The target was a HEAT repeat protein from Catellatospora.

Target sequence: MLYGPARSPLPQERRIAIFCTLHLLRQGQVEDTFALAEILAGDDHLMLASTTGGMLREAGKTDRARLLDYLDRNAATAPRVLLRAAIEHLEPEQRRHYLAFGR

Starting nanobody, numbered sequentially: QVQLVESGGGLVQAGGSLRLSCAASGSTFRTYLMGWYRQAPGKQRELVATISRRGNTVYADSVKGRFTISRDNAKNTVYLQMNSLKPEDTAVYYCRHTGVRGNEYEAYWGQGTQVTVSS

The two are predicted to dock like this:
């Protein structure tokens, strides 16, 4: 799937790209959220990283295993604000692991 | 329910080695994070090491370079190779498995195995 706005030079367009998947999340469809989050994983614009982390947290409510797999790939290099939002509902020792991983 | 079965503890002289193992049994529980913790007399339980499903590891500073955590996903088993043991490694070692049952995060502790390192 081509995600043009997710690669826009304008951070508000990148943020809108992932935020628009919210209605799919409410229907239990997580595929686009995780795909866009992978594209945006290293993007350190503060508001965008926070949005990406929040969307990952919500997608993880539907597919917990896929959230954990995303974190295994990306936690070492992801912006801290993304990581802290994404892990909010994990078990405490999992949160400790991902906050420490790659450091 | 899920049961964690630990083995490999015992008495060993300083400088020696031990290998701990911990297998999880039980239907429907998928383990994502496996770990080892320890508790010495009079102290709080502390992290020793954790390993994710992809094999990414975290170690406590006090054991880096001496201990190696590993896992066998097919057997749902975690291992701790402990080399160059010191008297301060003496503790009860507990395994922990964290994962999902159905669509819920769950975590389980083992009953612990004693490791005693003599001078």
């Amino acid at each position: 799937m081509l995600y043009g706005p997710a690669r826009s030079p304008l951070p508000q367009e990148r943020r809108i790209a992932i935020f628009c998947t919210l209605h799919l999340l409410r229907q239990g469809q997580v595929e686009d959220t995780f795909a866009l989050a992978e594209i945006l994983a290293g993007d350190d614009h503060l508001m965008l990283a926070s949005t990406t982390g929040g969307m990952l947290r919500e997608a993880g409510k539907t597919d917990r295993a896929r959230l954990l797999d995303y974190l295994d790939r990306n936690a070492a290099t992801a912006p801290r604000v993304l990581l802290r939002a994404a892990i909010e509902h994990l078990e405490p020792e999992q949160r400790r692991h991902y906050l420490a991983f790659g450091r | 329910q899920v049961q964690l079965v630990e083995s490999g503890g015992g008495l060993v002289q300083a400088g020696g080695s031990l290998r701990l193992s911990c297998a999880a049994s039980g239907s429907t529980f998928r383990t994502y994070l496996m770990g080892w913790y320890r508790q010495a007399p009079g102290k709080q339980r502390e992290l020793v090491a954790t390993i994710s499903r992809r094999g990414n590891t975290v170690y406590a500073d006090s054991v880096k370079g001496r201990f190696t955590i590993s896992r066998d996903n097919a057997k749902n088993t975690v291992y701790l190779q402990m080399n160059s043991l010191k008297p301060e490694d003496t503790a009860v070692y507990y395994c922990r498995h964290t994962g999902v049952r159905g669509n819920e995060y769950e975590a389980y502790w083992g009953q612990g195995t004693q490791v005693t390192v003599s001078s």

All structures and binding outcomes were computed predictions, not measurements.

The first mutant changed binder asparagine 56 to threonine in CDR2. Asn56 hydrogen-bonded to the backbone of target Asp72 and lay against target Phe101. The mutation was predicted to leave the nanobody far less able to bind. No reliable pose emerged, perhaps because threonine's shorter reach kept its polar group from that backbone.

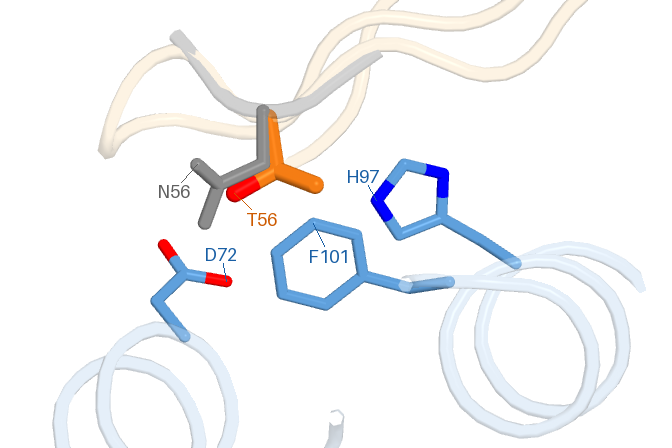
Asparagine 56 (gray) to threonine (orange), overlaid on the incumbent's pose, with target Asp72, His97 and Phe101 in blue. In every panel, a dashed line is a polar contact in that particular model; the text goes by what most predictions agree on, which may be fewer bonds.

In CDR1, binder tyrosine 32, which rested on target Ala65 and Leu68, was changed to methionine. Predicted affinity was compromised. The complex was not modelled with confidence, but a flexible side chain with no strongly polar group may have suited the site poorly.

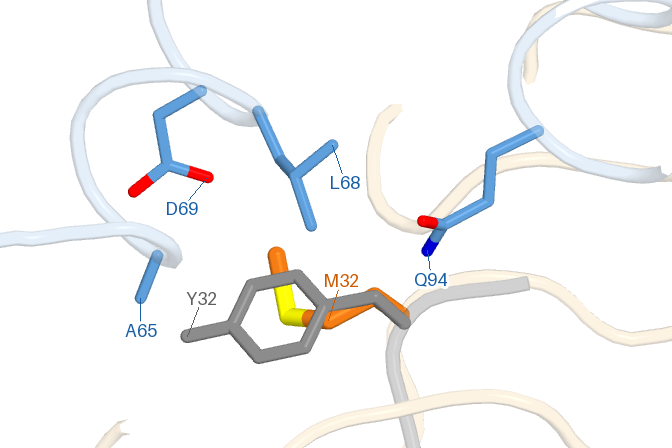
Tyrosine 32 to methionine, with target Ala65, Leu68, Asp69 and Gln94.

Binder isoleucine 51 to tyrosine altered a CDR2 residue that only grazed target His97. Binding was expected to be much poorer. The mutant's placement was uncertain, and so marginal an original contact did not explain the loss.

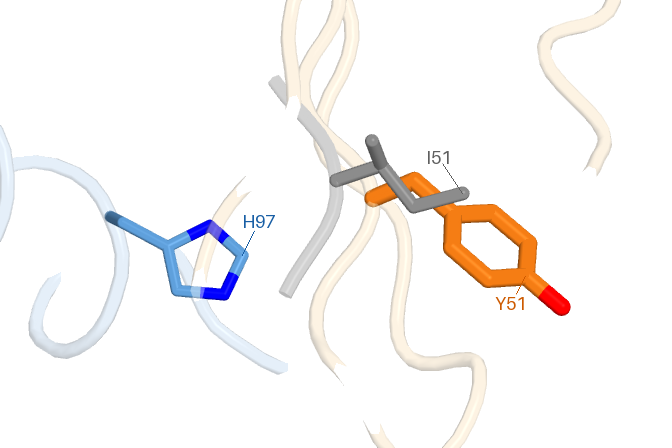
Isoleucine 51 to tyrosine, beside target His97.

Binder tyrosine 32 to valine again replaced the ring lying on target Ala65 and Leu68. This was likely a setback for predicted binding, and no dependable pose was found. Valine, like methionine, lacked tyrosine's hydroxyl, suggesting that hydrophobic character alone was insufficient here.

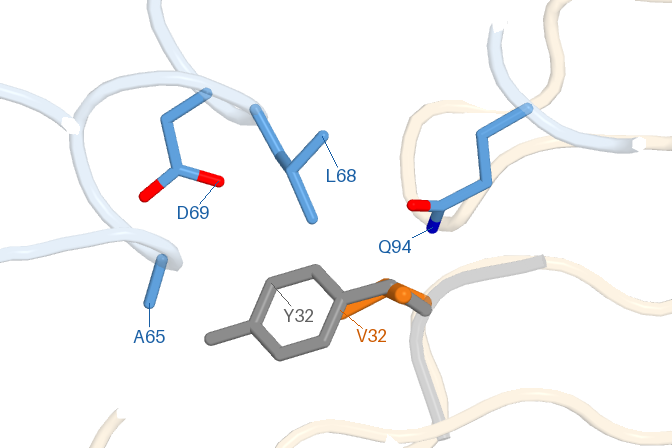
Tyrosine 32 to valine, with target Ala65, Leu68, Asp69 and Gln94.

In CDR3, binder tyrosine 105, which touched target Arg64 and Leu90, was changed to isoleucine. Carrying this mutation, the nanobody was predicted to be a much weaker binder than the incumbent, still the starting design. New contacts could not be assigned, but a purely aliphatic group was plausibly a poor neighbour for the charged arginine.

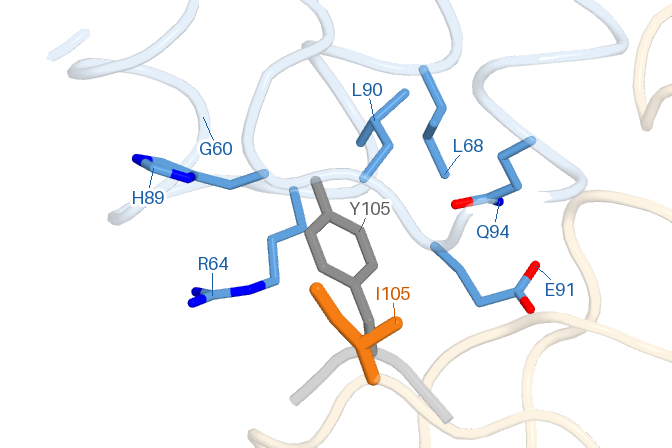
Tyrosine 105 to isoleucine, overlaid on the incumbent's pose, with target Arg64, Leu90 and Glu91.

Binder arginine 96 to tyrosine replaced a CDR3 residue that leaned on target Glu93. This mutant was modelled as about equally able to bind and was not retained. Tyr96 kept the contact, although binder Tyr37 lost its hydrogen bond to the same glutamate. A positive charge therefore seemed dispensable here.

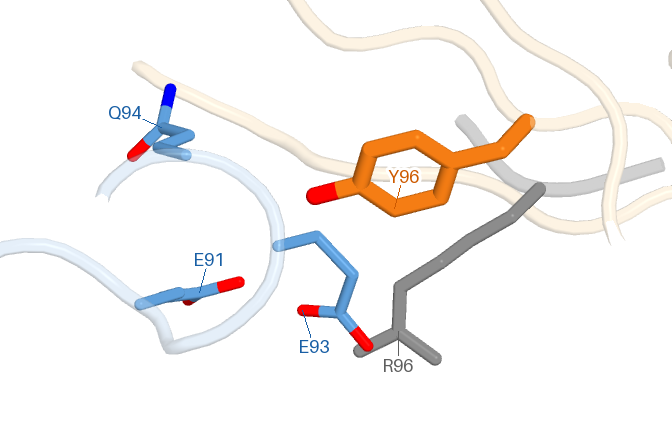
Arginine 96 to tyrosine, with target Glu91, Glu93 and Gln94.

Binder asparagine 103, a CDR3 residue hydrogen-bonded to the backbone of target Lys61, was changed to aspartate. Computed affinity was severely compromised, and the binding mode was unresolved. Aspartate had a similar shape but lacked the amide donor that a backbone carbonyl would probably have required.

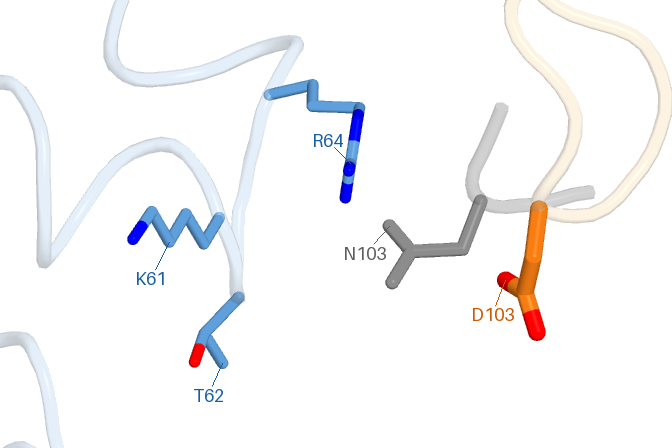
Asparagine 103 to aspartate, overlaid on the incumbent's pose, with target Lys61, Thr62 and Arg64.

Binder asparagine 56 to phenylalanine put a ring in place of the amide that met the target's Asp72 backbone and Phe101. With this mutation, binding was expected to be far poorer. No trustworthy pose resulted. Together with the threonine mutant, this pointed to a need for asparagine's particular hydrogen-bonding geometry.

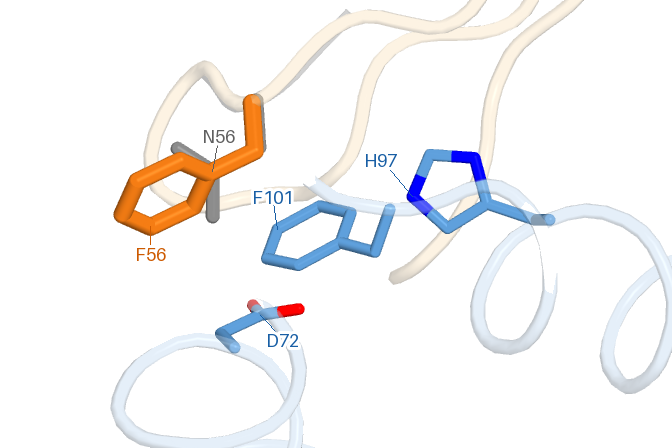
Asparagine 56 to phenylalanine, with target Asp72, His97 and Phe101.

In CDR2, binder serine 52 hydrogen-bonded to target Asp72 and sat against target His97. Its mutation to leucine was a large predicted setback. The interface could not be modelled reliably, possibly because leucine removed the hydroxyl and added bulk in a confined space.

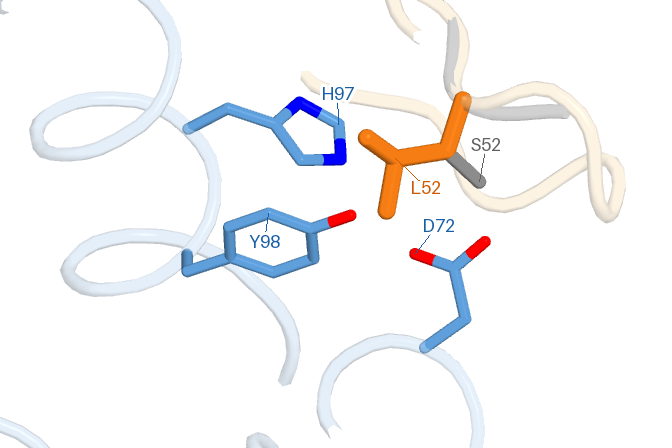
Serine 52 to leucine, overlaid on the incumbent's pose, with target Asp72, His97 and Tyr98.

Binder leucine 33 to phenylalanine enlarged a CDR1 side chain nestled among target Glu93, Gln94 and His97. The mutant was computed to be a far weaker binder than the incumbent. Its pose was uncertain, but the rigid ring may not have fitted the space that leucine filled.

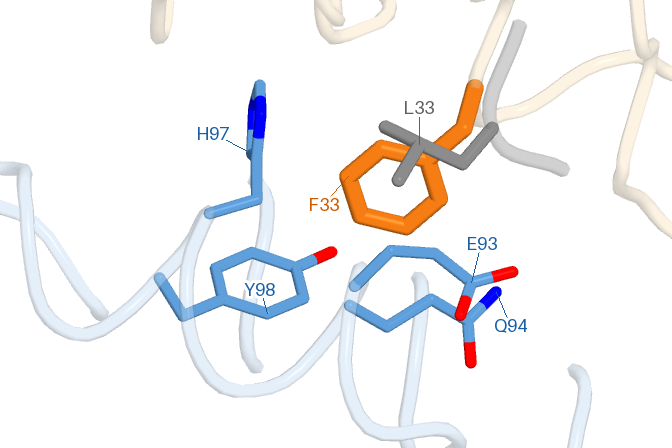
Leucine 33 to phenylalanine, with target Glu93, Gln94 and His97.

Binder serine 52 to glutamine lengthened the polar residue contacting target Asp72 and His97. This was predicted to leave the nanobody much less able to bind, and no clear binding mode emerged. Since glutamine could also form hydrogen bonds, serine's small size appeared to matter.

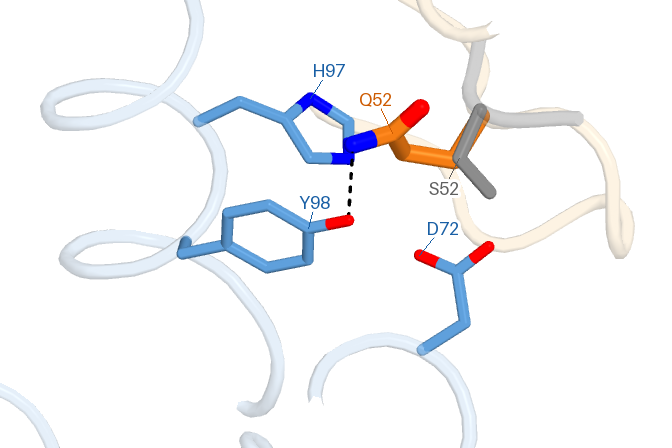
Serine 52 to glutamine, with target Asp72, His97 and Tyr98.

Binder tyrosine 105 to threonine replaced the ring lying against target Arg64 and Leu90. Predicted affinity improved, and the mutant became the incumbent. Thr105 formed a hydrogen bond to target Arg64. Because the similarly branched isoleucine had fared badly, the hydroxyl was the likely source of the benefit.

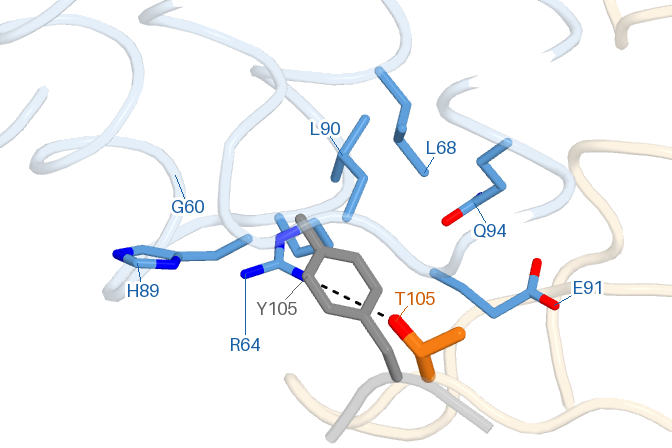
Tyrosine 105 to threonine, with target Arg64, Leu90 and Glu91.

On the Thr105 background, binder serine 52, now modelled as touching only target His97, was changed to arginine. Binding was expected to be much poorer, and the mutant could not be placed with confidence. Any attraction to target Asp72 was presumably outweighed by bulk, consistent with leucine and glutamine.

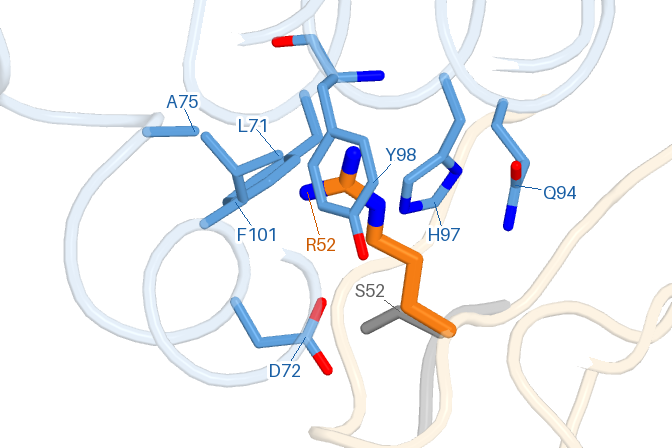
Serine 52 to arginine, overlaid on the incumbent's pose, with target Asp72, His97, Tyr98 and Phe101.

Binder leucine 33, which met target Gln94 and His97 in the incumbent, was changed to isoleucine. This was likely a major setback for modelled binding. No reliable contacts could be read. The isomers differed only in branching, so shape seemed to count for more than hydrophobicity, as with phenylalanine.

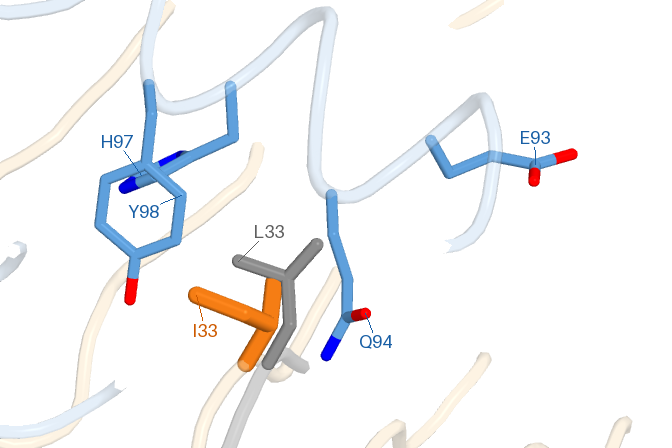
Leucine 33 to isoleucine, with target Glu93, Gln94 and His97.

Binder valine 100 to isoleucine extended a CDR3 side chain that rested on target Arg64. Carrying it, the nanobody was predicted to be a stronger binder than the incumbent, which it replaced. Ile100 touched target Ala65 and Leu68 as well as Arg64, suggesting that the added carbon covered more of this helix's nonpolar surface. Elsewhere, the backbone of binder Arg54 gained a hydrogen bond to target Asp72, and binder Thr98 reached target Glu91.

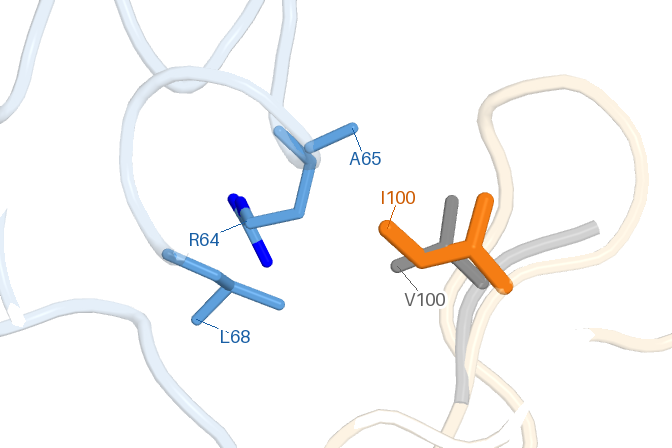
Valine 100 to isoleucine, with target Arg64, Ala65 and Leu68.

With binder Thr105 and Ile100 in place, tyrosine 32, still against target Ala65 and Leu68, was changed to aspartate. This mutant was modelled as better able to bind and became the incumbent. Asp32 touched target Leu68 and Tyr98 and hydrogen-bonded to target Gln94 and Tyr98. Its carboxylate probably satisfied polar partners that methionine and valine could not. Binder Arg30 now lay on target Ala65 and formed a salt bridge with target Asp69, while the backbone of binder Arg53 hydrogen-bonded to target Asp72. Binder Thr98 lost its contact with target Glu91.

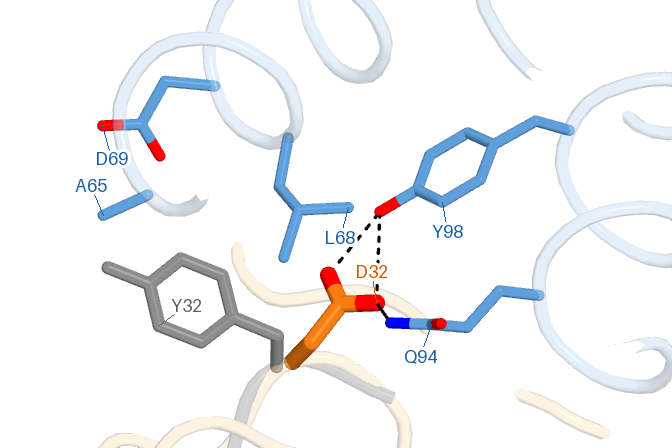
Tyrosine 32 to aspartate, with target Ala65, Leu68, Asp69, Gln94 and Tyr98.

Binder threonine 98 to aspartate altered a CDR3 residue that hydrogen-bonded to target Glu93 and touched target Gln94. Binding was expected to be far poorer. Asp98 still met Gln94 but no longer bonded to Glu93, which plausibly repelled it. Binder Asp32 also lost its hydrogen bond to target Gln94 and its packing against target Tyr98, and binder Arg53 lost its backbone bond to target Asp72.

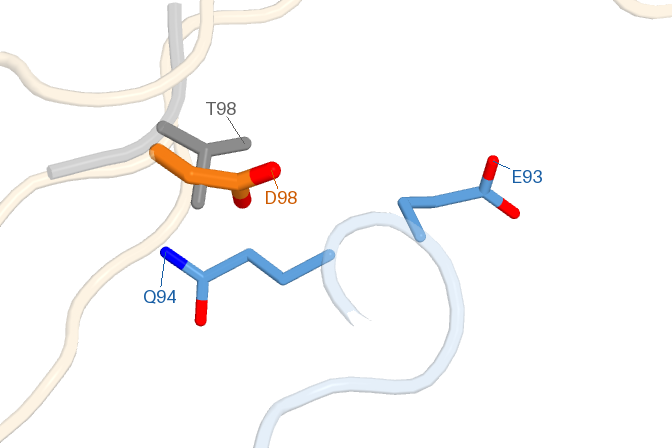
Threonine 98 to aspartate, with target Glu93 and Gln94.

The best design combined tyrosine 105 to threonine, valine 100 to isoleucine and tyrosine 32 to aspartate. It was predicted to bind far better than the starting nanobody, through a confidently modelled interface.

Final sequence: QVQLVESGGGLVQAGGSLRLSCAASGSTFRTDLMGWYRQAPGKQRELVATISRRGNTVYADSVKGRFTISRDNAKNTVYLQMNSLKPEDTAVYYCRHTGIRGNETEAYWGQGTQVTVSS

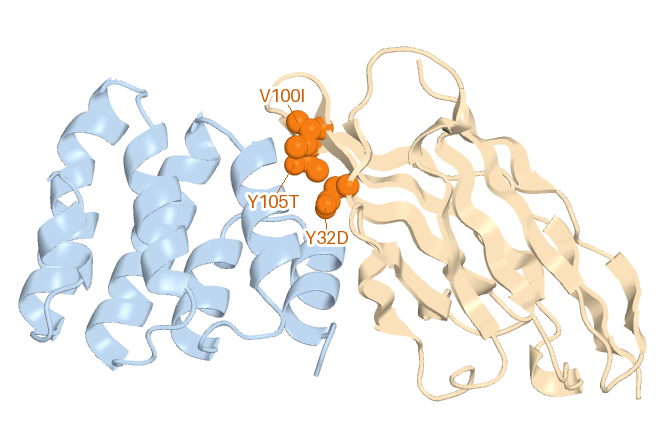
The final complex, with the target in pale blue, the binder in pale orange and the mutated side chains as orange spheres.

Overall, the predictions favored closely fitted side chains and well-placed polar groups. Around target Asp72, Gln94 and His97, the binder did best with leucine at 33, a small serine at 52 and asparagine at 56, with aspartate at 32 engaging target Gln94 and Tyr98. Along target Lys61 to Leu68, the preferred binder residues were asparagine at 103 for backbone hydrogen bonds and isoleucine at 100 for nonpolar packing. Compact, polar threonine suited binder position 105, although in the final model it rested on target Glu91 and no longer bonded to Arg64. Binder Thr98, alongside Tyr37 and the more tolerant Arg96, engaged target Glu93. The predictions disfavored bulk at binder position 52, reshaping at 33, tyrosine at 51, loss of the amides at 56 and 103, purely nonpolar replacements at 32 and 105, and a negative charge at 98.